# Editing an antibody Fv against a cupin mannose-6-phosphate isomerase

The antibody covers a surface made mostly of loops, with a few strand residues, on a cupin-superfamily mannose-6-phosphate isomerase from Actinomycetes. This surface combines an acidic turn, proline-containing loops and the tail of the target chain. All structures and outcomes described here are computed predictions, and none comes from a binding experiment.

Target sequence: MKPFVLDRPDGRDDGEDWTENYEELPGAANVSIILESTTKAGVGPRLHQHPYAETFIIRRGSATFTVGEDQIEAHAGQVLVVPASTPHKFSTGESGYEAVHIHANPRFVTEWLE

Starting design: VH: QVQLQESGPGLVKPSETLSLTCTVSGFSVGKAFLHWVRQAPGKGLEWLGVIGFKGITHYNTPFTSRLTISVDTSKNQFSLKLSSVTAADTAVYYCARMFPVREQHWGQGTLVTVSS VL: EIVLTQSPDFQSVTPKEKVTITCRASQSVFENLHWYQQKPDQSPKLLIKHLNQLESGIPSRFSGSGSGTDFTLTINSLEAEDAATYYCQQIFPFPQTFGQGTKLEIK

Folding the sequences together gives this model.
């Protein structure tokens, strides 16, 4: 079986906020992925949960995460795992945030709680 | 040590409001996900609802018009009010702390009888 | 609303036997299925969370299996203290729901 290669969008400006969503990846990958970058502080999703685990790989900056009953500050170089059916949200830090979000499911499934 | 204990009247008249309090020790109600579950005599468990972070609530569908769950952080308590009760609301009522990565804690339950 | 249907409603069992209880969901709940034991006049006790994760302090004779819509609780070698009512619960999405229960009695 040959590998599958997906080209990422080009043409984005330096410092531009961006989000790339990858669902239903070929080859039975069984994950879906968000790649995102922002320079804005204090932004992020409302409280929500997924029926599967979500892994956050922080590449640049920081964010304050609410994970269930805990509040966690995550920085570049860290990996954060939010378990299945665990309410969470985050708010980006002063220097913004760039990360890879891995959903342990072929497509995004979200229950919004706020 | 985490403890939850239900309290309130054991007898409520039809059409009135059932009101219960869960007193909590060992953690703060203001940052917890707190549930109410009931069990009619001889019947199964029925999930009523949850109150979570920032006071956000989710109620089971049959109860959305009659149920209110609230938190009093100064007393470390959370409460349930169920309006317009009938005999069908007779049950043991449990409060519980349920969260996927933590040990669950349940109150011992309190029987509320709805009767004239 | 997700309906959980347990089978059987009642079972009379012999110590040392293997016992299975099933739970069928009306739609996929992924692995978000818990199992509880409840003895008379007691609050429910969590046995297994998220399909197959044994809760701390629960004997290893209890196990969970299944996927999506079809789930099984297994008691590998029944002991007398296992006489109780067992419930499955789904925890995603809201509203959460319980199965109707399965009562085990000792022969």
């Amino acid at each position: 079986m040959k590998p599958f290669v997906l080209d990422r969008p080009d043409g984005r400006d330096d410092g531009e906020d961006w989000t790339e969503n990858y669902e239903e990846l070929p080859g039975a990958a069984n994950v879906s992925i968000i790649l995102e970058s922002t320079t804005k502080a204090g932004v992020g999703p409302r409280l929500h949960q997924h029926p599967y685990a979500e892994t956050f790989i922080i590449r640049r900056g920081s964010a304050t995460f609410t994970v269930g009953e805990d509040q966690i500050e995550a920085h570049a170089g860290q990996v954060l795992v939010v378990p299945a059916s665990t309410p969470h949200k985050f708010s980006t830090g002063e220097s913004g945030y760039e990360a890879v979000h891995i959903h342990a499911n072929p497509r995004f499934v979200t229950e919004w709680l706020e | 040590q985490v403890q939850l204990q239900e309290s309130g009247p054991g007898l409520v008249k039809p059409s009135e409001t059932l009101s219960l309090t869960c007193t909590v020790s060992g953690f703060s109600v203001g940052k917890a996900f707190l549930h109410w579950v009931r069990q009619a005599p001889g019947k199964g468990l029925e999930w009523l609802g949850v109150i979570g972070f920032k006071g956000i609530t989710h109620y089971n569908t049959p109860f959305t018009s009659r149920l209110t769950i609230s938190v009093d952080t100064s007393k470390n308590q959370f409460s349930l009010k169920l309006s317009s009760v009938t005999a069908a609301d007779t049950a043991v009522y449990y409060c519980a702390r349920m969260f996927p990565v933590r040990e669950q804690h349940w109150g011992q339950g309190t029987l509320v009888t709805v009767s004239s | 609303e997700i309906v959980l249907t347990q089978s059987p409603d009642f079972q009379s069992v012999t110590p040392k036997e293997k016992v299975t209880i099933t739970c069928r969901a009306s739609q996929s709940v992924f692995e978000n299925l818990h199992w509880y034991q409840q003895k008379p006049d007691q609050s429910p006790k969590l046995l297994i969370k998220h399909l197959n994760q044994l809760e701390s302090g629960i004997p290893s004779r209890f196990s969970g299996s299944g996927s999506g819509t079809d789930f099984t609780l297994t008691i590998n070698s029944l002991e007398a203290e296992d006489a109780a009512t067992y419930y499955c619960q789904q925890i995603f999405p809201f509203p959460q729901t319980f199965g109707q229960g399965t009562k085990l009695e000792i022969k």

Binder residues are marked HC for the heavy chain or LC for the light chain, and unmarked residues belong to the target. Numbering runs sequentially along each chain, with no antibody scheme applied.

In the starting model, HC Arg97 and HC Arg102 face the acidic turn at Glu69 and Asp70, while CDR-H2 reaches Thr66, Lys89 and the tail at Leu113 and Glu114. The light chain covers Gln49 to Pro51, Ala84, Ser85 and more of the tail. Each variant is made from the incumbent, the best design so far, and compared with it.

1. LC Asn32Thr with LC Phe94Ser scores far below the starting design. In CDR-L1, LC Asn32 rests against Pro51 and hydrogen bonds to its backbone and to Ser85. In CDR-L3, LC Phe94 lies against Glu111 and Leu113 and makes a backbone hydrogen bond to Glu111. The variant cannot be placed reliably on the target, and neither edit can be blamed alone.

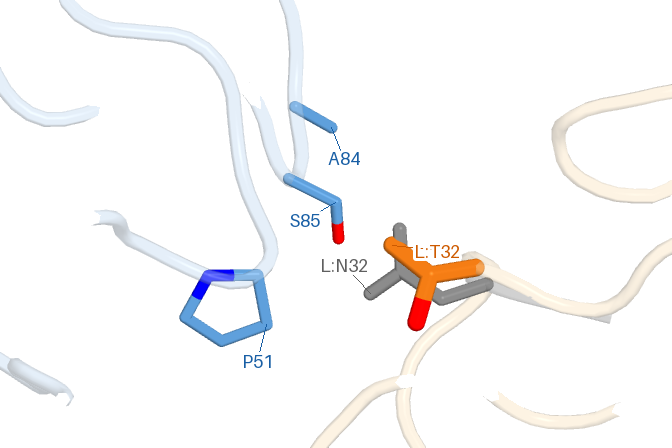
LC Asn32Thr is shown near Pro51, Ala84 and Ser85, with the old side chain gray, the new one orange and target residues blue. The close-ups each come from a single predicted structure, whose polar contacts are dashed; the text goes by what most predictions agree on, which may be fewer bonds.

2. LC Asn32Ser scores about level with the starting design, which remains the incumbent. The shorter serine gives up Pro51 but keeps a hydrogen bond to Ser85. Elsewhere, HC Pro100 comes against Ser85 and LC Phe30 against Val109. The link from this position to Pro51 seems dispensable, at least when these other contacts are available.

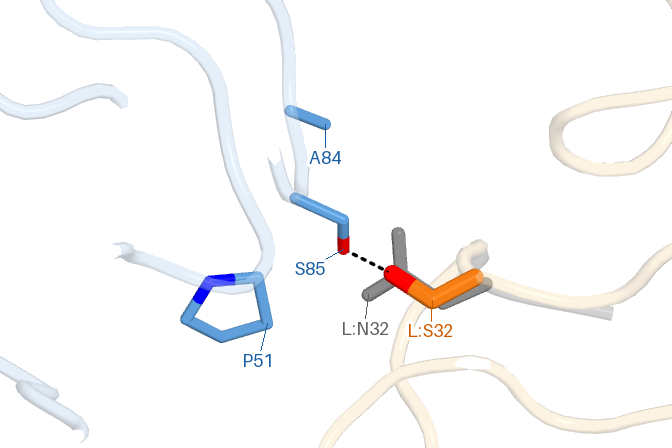
LC Asn32Ser is shown with Pro51, Ala84 and Ser85.

3. HC Phe99Gly is predicted to boost binding and is carried forward. The CDR-H3 phenylalanine lies against Gly68 and Thr86, whereas glycine makes no lasting contact, and neighbouring HC Pro100 now meets Thr86. Removing the ring may let the loop settle more comfortably. A side chain can touch the target and still be a poor fit for its position.

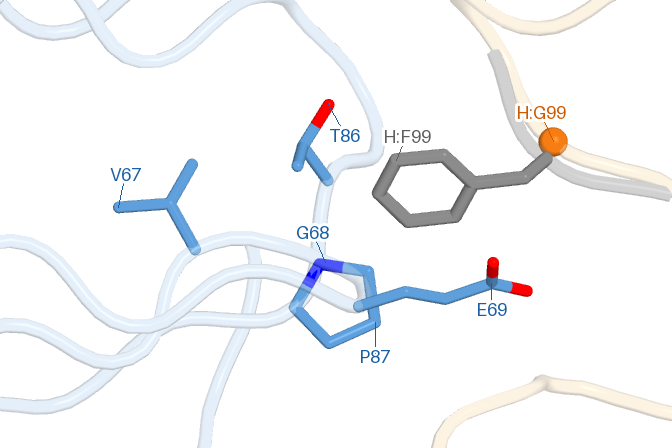
HC Phe99Gly is shown with Val67, Gly68, Glu69, Thr86 and Pro87.

4. With LC Phe94Lys, the modelled interface holds steady, and the edit is not kept. Lysine preserves the backbone hydrogen bond and close contact with Glu111, adds a salt bridge to it and loses Leu113. Some heavy-chain contacts also shift. The new charge pair plausibly offsets the lost hydrophobic contact without exceeding it.

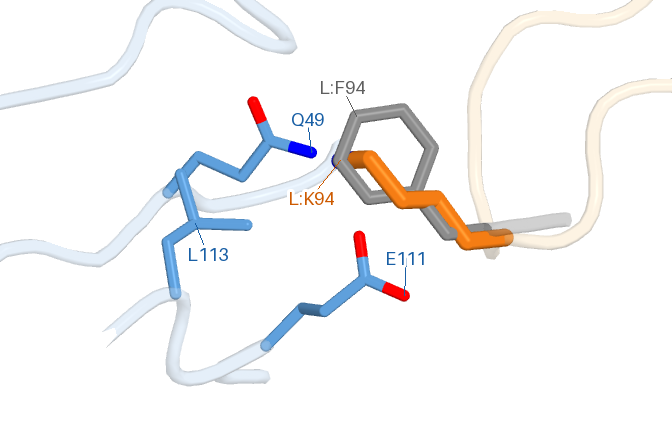
LC Phe94Lys appears beside Gln49, Glu111 and Leu113.

5. HC Arg97Ile is predicted to diminish binding sharply. The arginine, at the base of CDR-H3, forms a salt bridge with Glu69, which a short, uncharged isoleucine cannot replace. No dependable bound arrangement emerges for the variant, suggesting that this charge pair helps locate the antibody on the acidic turn.

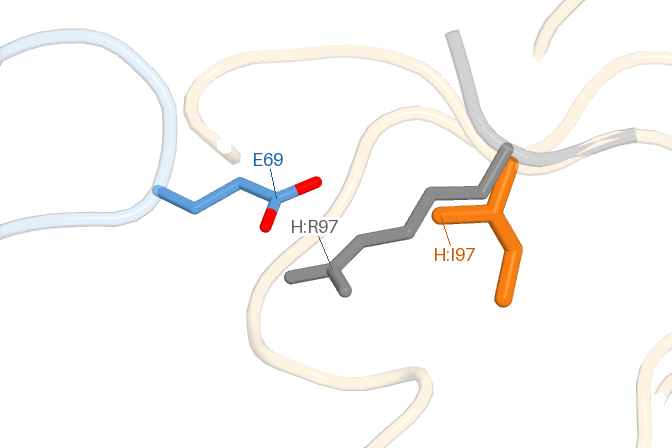
HC Arg97Ile is shown near Glu69, with the variant laid onto the earlier design's pose.

6. LC Asn32Gly scores below the incumbent. Glycine loses the hold on both Pro51 and Ser85, while HC Phe33 trades Gly68 for Leu47. Serine at this light-chain position kept the Ser85 hydrogen bond at no evident cost, so that bond may be the useful part, although glycine's flexibility could also contribute.

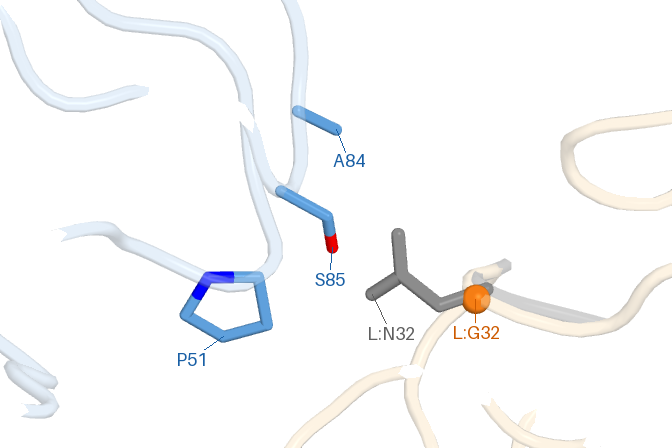
LC Asn32Gly is shown with Pro51, Ala84 and Ser85.

7. When LC Phe92Tyr and LC Pro93His are combined, the modelled interface deteriorates severely. LC Phe92 of CDR-L3 nestles among Gln49, His50, Pro51, Val109 and Glu111, while LC Pro93 only grazes Glu111. The variant's placement is too uncertain to show new contacts. An added hydroxyl might crowd the ring's site, or losing proline might reshape the loop, but the pair cannot separate these explanations.

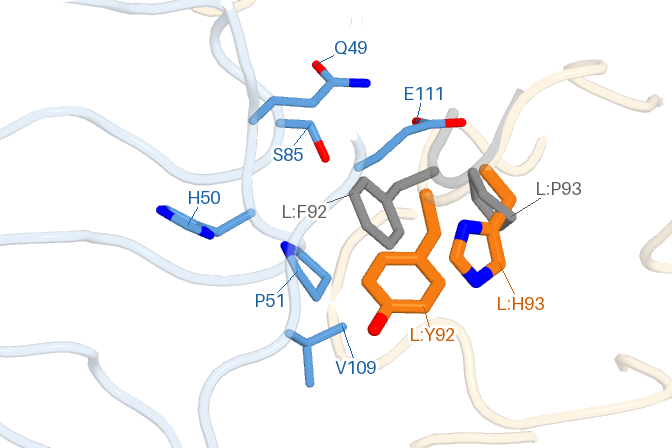
LC Phe92Tyr and LC Pro93His are overlaid on the earlier design's pose, near Gln49, His50, Pro51, Ser85, Val109 and Glu111.

8. LC Phe30Val scores far below the incumbent. The CDR-L1 phenylalanine rests on Pro51, which valine scarcely reaches, and LC Asn32 also loses its close fit against that residue. Aromatic faces pair well with proline rings, and a small branched side chain probably cannot provide the same cover.

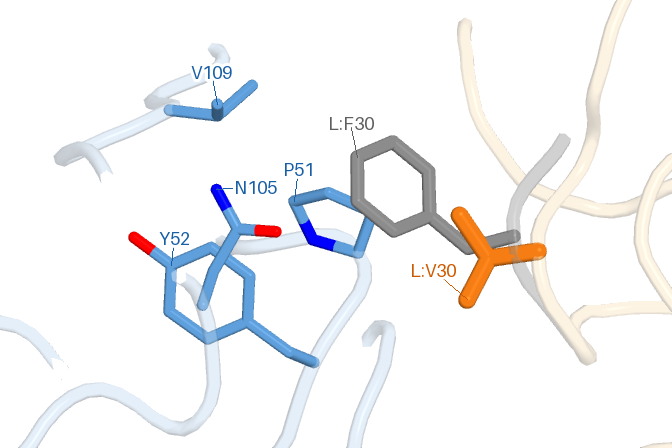
LC Phe30Val appears with Pro51, Tyr52, Asn105 and Val109.

9. Pairing HC Phe33Leu with LC Asn32Thr is predicted to diminish binding greatly. In the incumbent, HC Phe33 of CDR-H1 lies against Gly68 and Pro87 and makes a backbone hydrogen bond to Glu69, while LC Asn32 links Pro51 and Ser85. The variant yields no trustworthy complex. Threonine is shared with the first variant, which makes it suspect, but it is never tested alone.

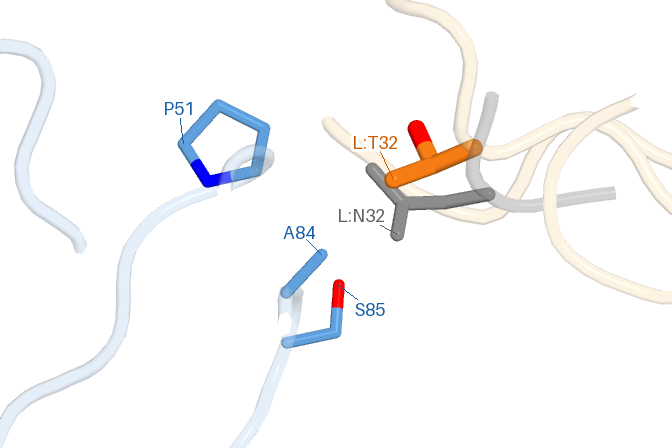
LC Asn32Thr is shown with Pro51, Ala84 and Ser85.

10. With LC Pro93Ala, the modelled interface deteriorates badly. The proline only brushes Glu111, yet without it the antibody has no well-defined position on the target. Direct contacts do not explain this. Proline restricts its backbone and may hold CDR-L3 in the shape that presents LC Phe92 and LC Phe94.

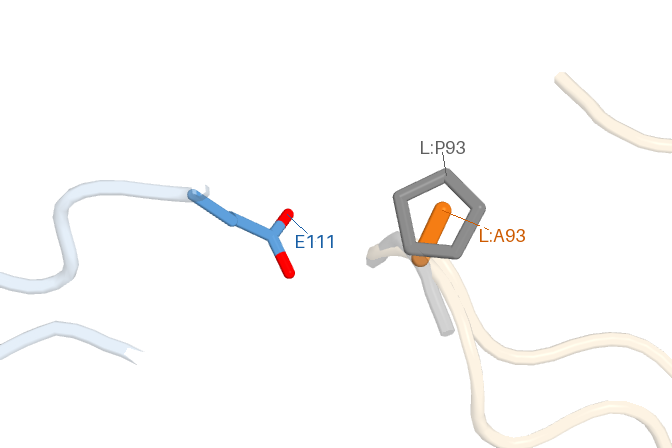
LC Pro93Ala is shown near Glu111, overlaid on the earlier design's pose.

11. LC Pro93Asn scores far below the incumbent. A polar amide might in principle make more of the faint contact with Glu111, but no reliable complex is predicted. The similar results for alanine and asparagine point toward the loss of proline's backbone constraint as the common cause.

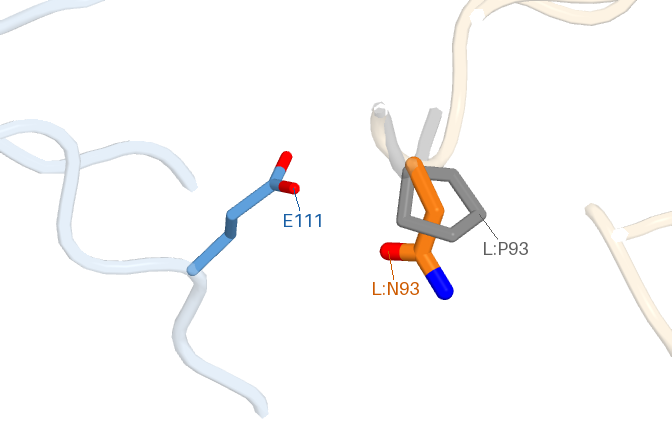
LC Pro93Asn is shown near Glu111, overlaid on the earlier design's pose.

12. The modelled interface improves with HC Val101Leu, which joins HC Phe99Gly in the incumbent. Valine in CDR-H3 touches Pro83, and the longer leucine keeps that contact while reaching Thr86. HC Phe33 also closes on Glu69, though LC Asn32 eases off Pro51. The extra hydrophobic reach probably suits this target loop.

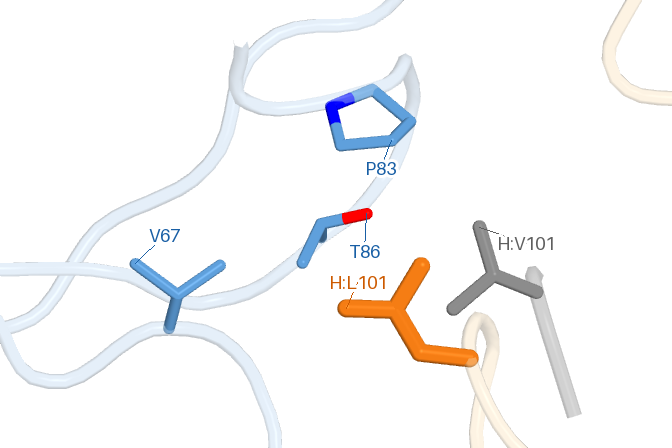
HC Val101Leu appears beside Val67, Pro83 and Thr86.

13. HC Phe33Ile with HC Gly99Ser leaves predicted binding about unchanged, and neither edit is kept. Isoleucine retains Gly68 and Glu69, including the backbone hydrogen bond, but loses Pro87. Serine touches and hydrogen bonds to Glu69, which glycine hardly reached, while HC Leu101 loses Thr86. Gains and losses may cancel, so neither edit is shown to be neutral alone.

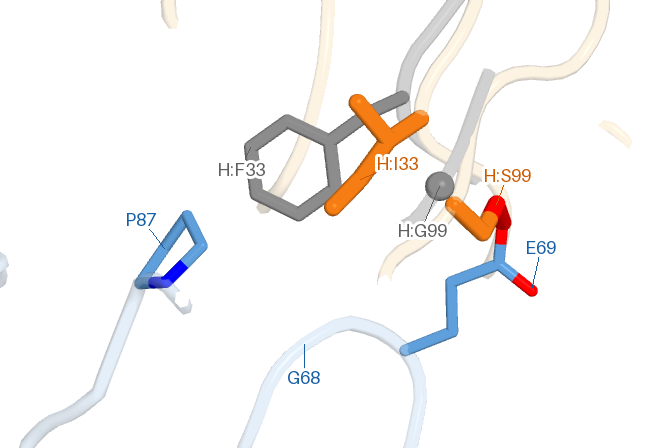
HC Phe33Ile and HC Gly99Ser are shown with Gly68, Glu69 and Pro87.

14. LC Phe30Val, now made in the design carrying HC Leu101, scores below the incumbent. Valine again makes only glancing contact with Pro51. LC Asn32 regains its fit against that proline, but LC Phe92 loses Val109. The penalty is smaller than before, yet both backgrounds favor the aromatic ring.

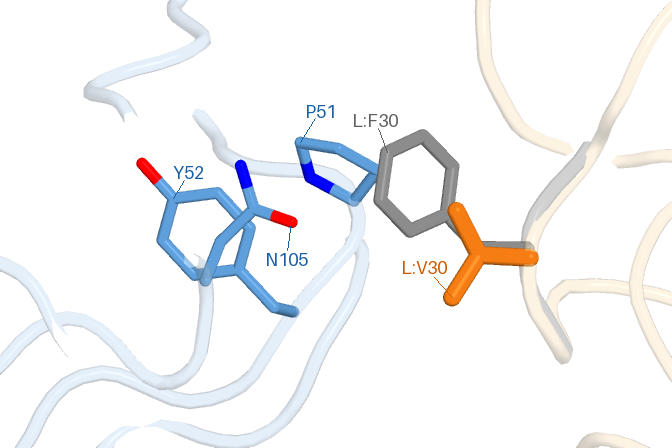
LC Phe30Val appears with Pro51, Tyr52 and Asn105.

15. LC Asn32Met is predicted to diminish binding. Methionine lies against Pro51, Ala84 and Ser85, and LC Phe30 gains Val109, but the hydrogen bonds to Ser85 and the Pro51 backbone disappear. Taken with the serine and glycine variants, this suggests that added nonpolar contact cannot replace a polar partner for Ser85.

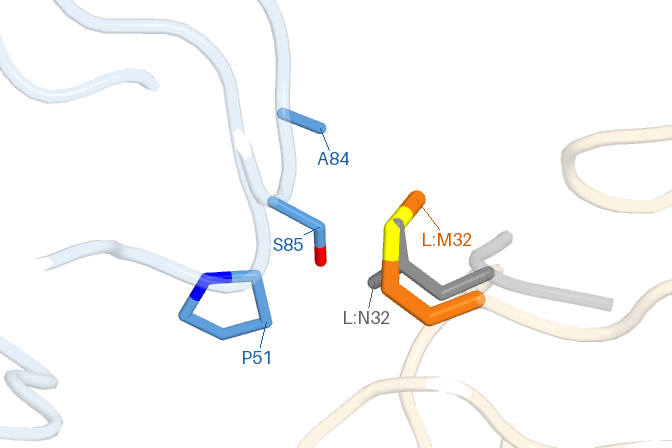
LC Asn32Met is shown with Pro51, Ala84 and Ser85.

16. LC Pro93Ala, repeated with HC Leu101 present, scores far below the incumbent. The proline's contact with Glu111 is still marginal, and the alanine variant again lacks a credible docked position. The heavy-chain edit does not appear to relieve the need for proline in CDR-L3.

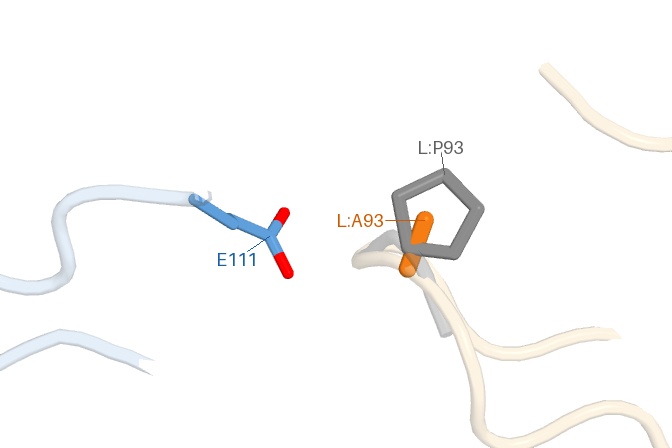
LC Pro93Ala is laid onto the earlier design's pose, beside Glu111.

17. Together, HC Gly52Leu and HC His58Lys are predicted to boost binding, and both CDR-H2 edits are carried forward. Leucine lightly touches Leu47 and Leu113, where glycine had no stable contact. Lysine, like histidine, rests against Leu113 and hydrogen bonds to its backbone. Meanwhile, HC Leu101 loses Thr86 and LC Phe92 loses Val109. These contacts do not clearly explain the gain, and neither edit can take the credit alone.

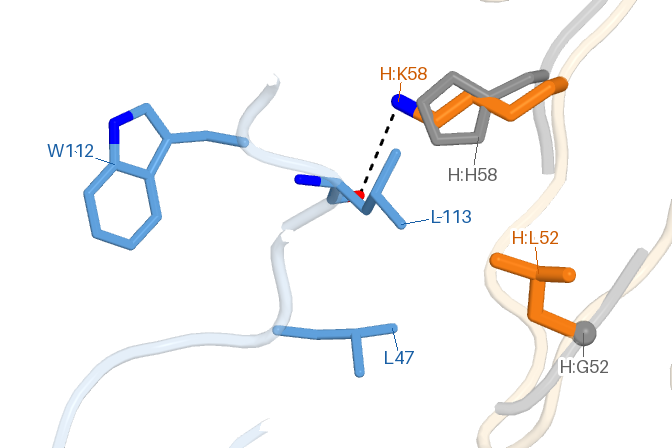
HC His58Lys and HC Gly52Leu are shown with Leu47, Trp112 and Leu113.

18. HC Lys54Asp with LC Ile91Thr scores on a par with the incumbent, which stays in place. In CDR-H2, aspartate removes a positive charge close to Lys89 but hardly touches that residue. In CDR-L3, threonine replaces nonpolar contact with Ser85 by a hydrogen bond, and LC Phe92 recovers Val109. Chemically sensible exchanges need not add up to a predicted gain.

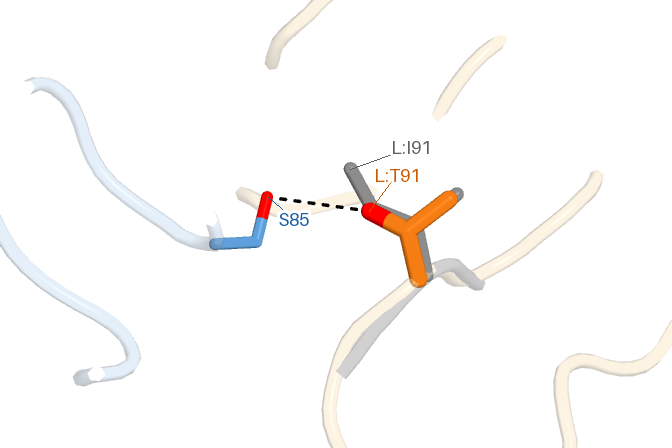
LC Ile91Thr is shown beside Ser85.

The best design overall is variant 17, which scores far above the start and has a confidently predicted interface. It carries HC Gly52Leu, HC His58Lys, HC Phe99Gly and HC Val101Leu, with the light chain unchanged.

Final design: VH: QVQLQESGPGLVKPSETLSLTCTVSGFSVGKAFLHWVRQAPGKGLEWLGVILFKGITKYNTPFTSRLTISVDTSKNQFSLKLSSVTAADTAVYYCARMGPLREQHWGQGTLVTVSS VL: EIVLTQSPDFQSVTPKEKVTITCRASQSVFENLHWYQQKPDQSPKLLIKHLNQLESGIPSRFSGSGSGTDFTLTINSLEAEDAATYYCQQIFPFPQTFGQGTKLEIK

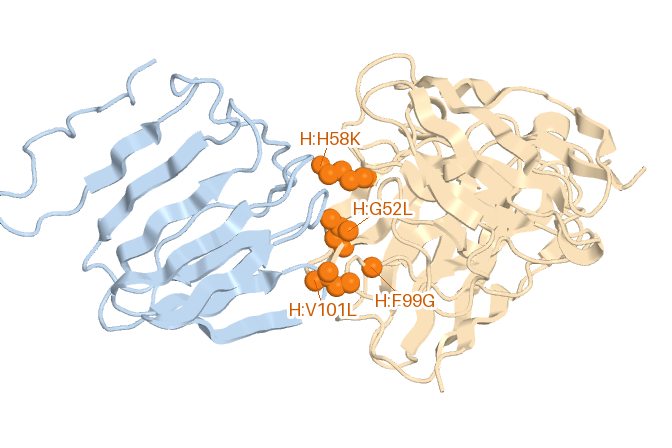
The whole final complex is shown with the target pale blue, the binder pale orange and side chains that differ from the start as orange spheres.

Against this target, the predictions favor positive charge at the acidic turn, with HC Arg97 paired to Glu69. HC Arg102 bridges to Glu69 and Asp70, though no variant tests it. Nearby, they favor a small residue at HC position 99, leucine at HC position 101 against Pro83, and a hydrophobic residue such as HC Phe33 over Gly68 and Glu69. Toward Leu113 in the tail, HC Leu52 and HC Lys58 are favored as a pair.

On the light chain, the models prefer aromatic LC Phe30 over Pro51, asparagine or serine at LC position 32 to hydrogen bond with Ser85, and LC Pro93 beside the broadly engaged LC Phe92. LC position 94 accepts either phenylalanine or lysine next to Glu111. The predictions argue against removing the charge of HC Arg97, returning a bulky ring to HC position 99, shrinking LC Phe30, stripping the polar group from LC position 32, or replacing LC Pro93, however little of the target it touches.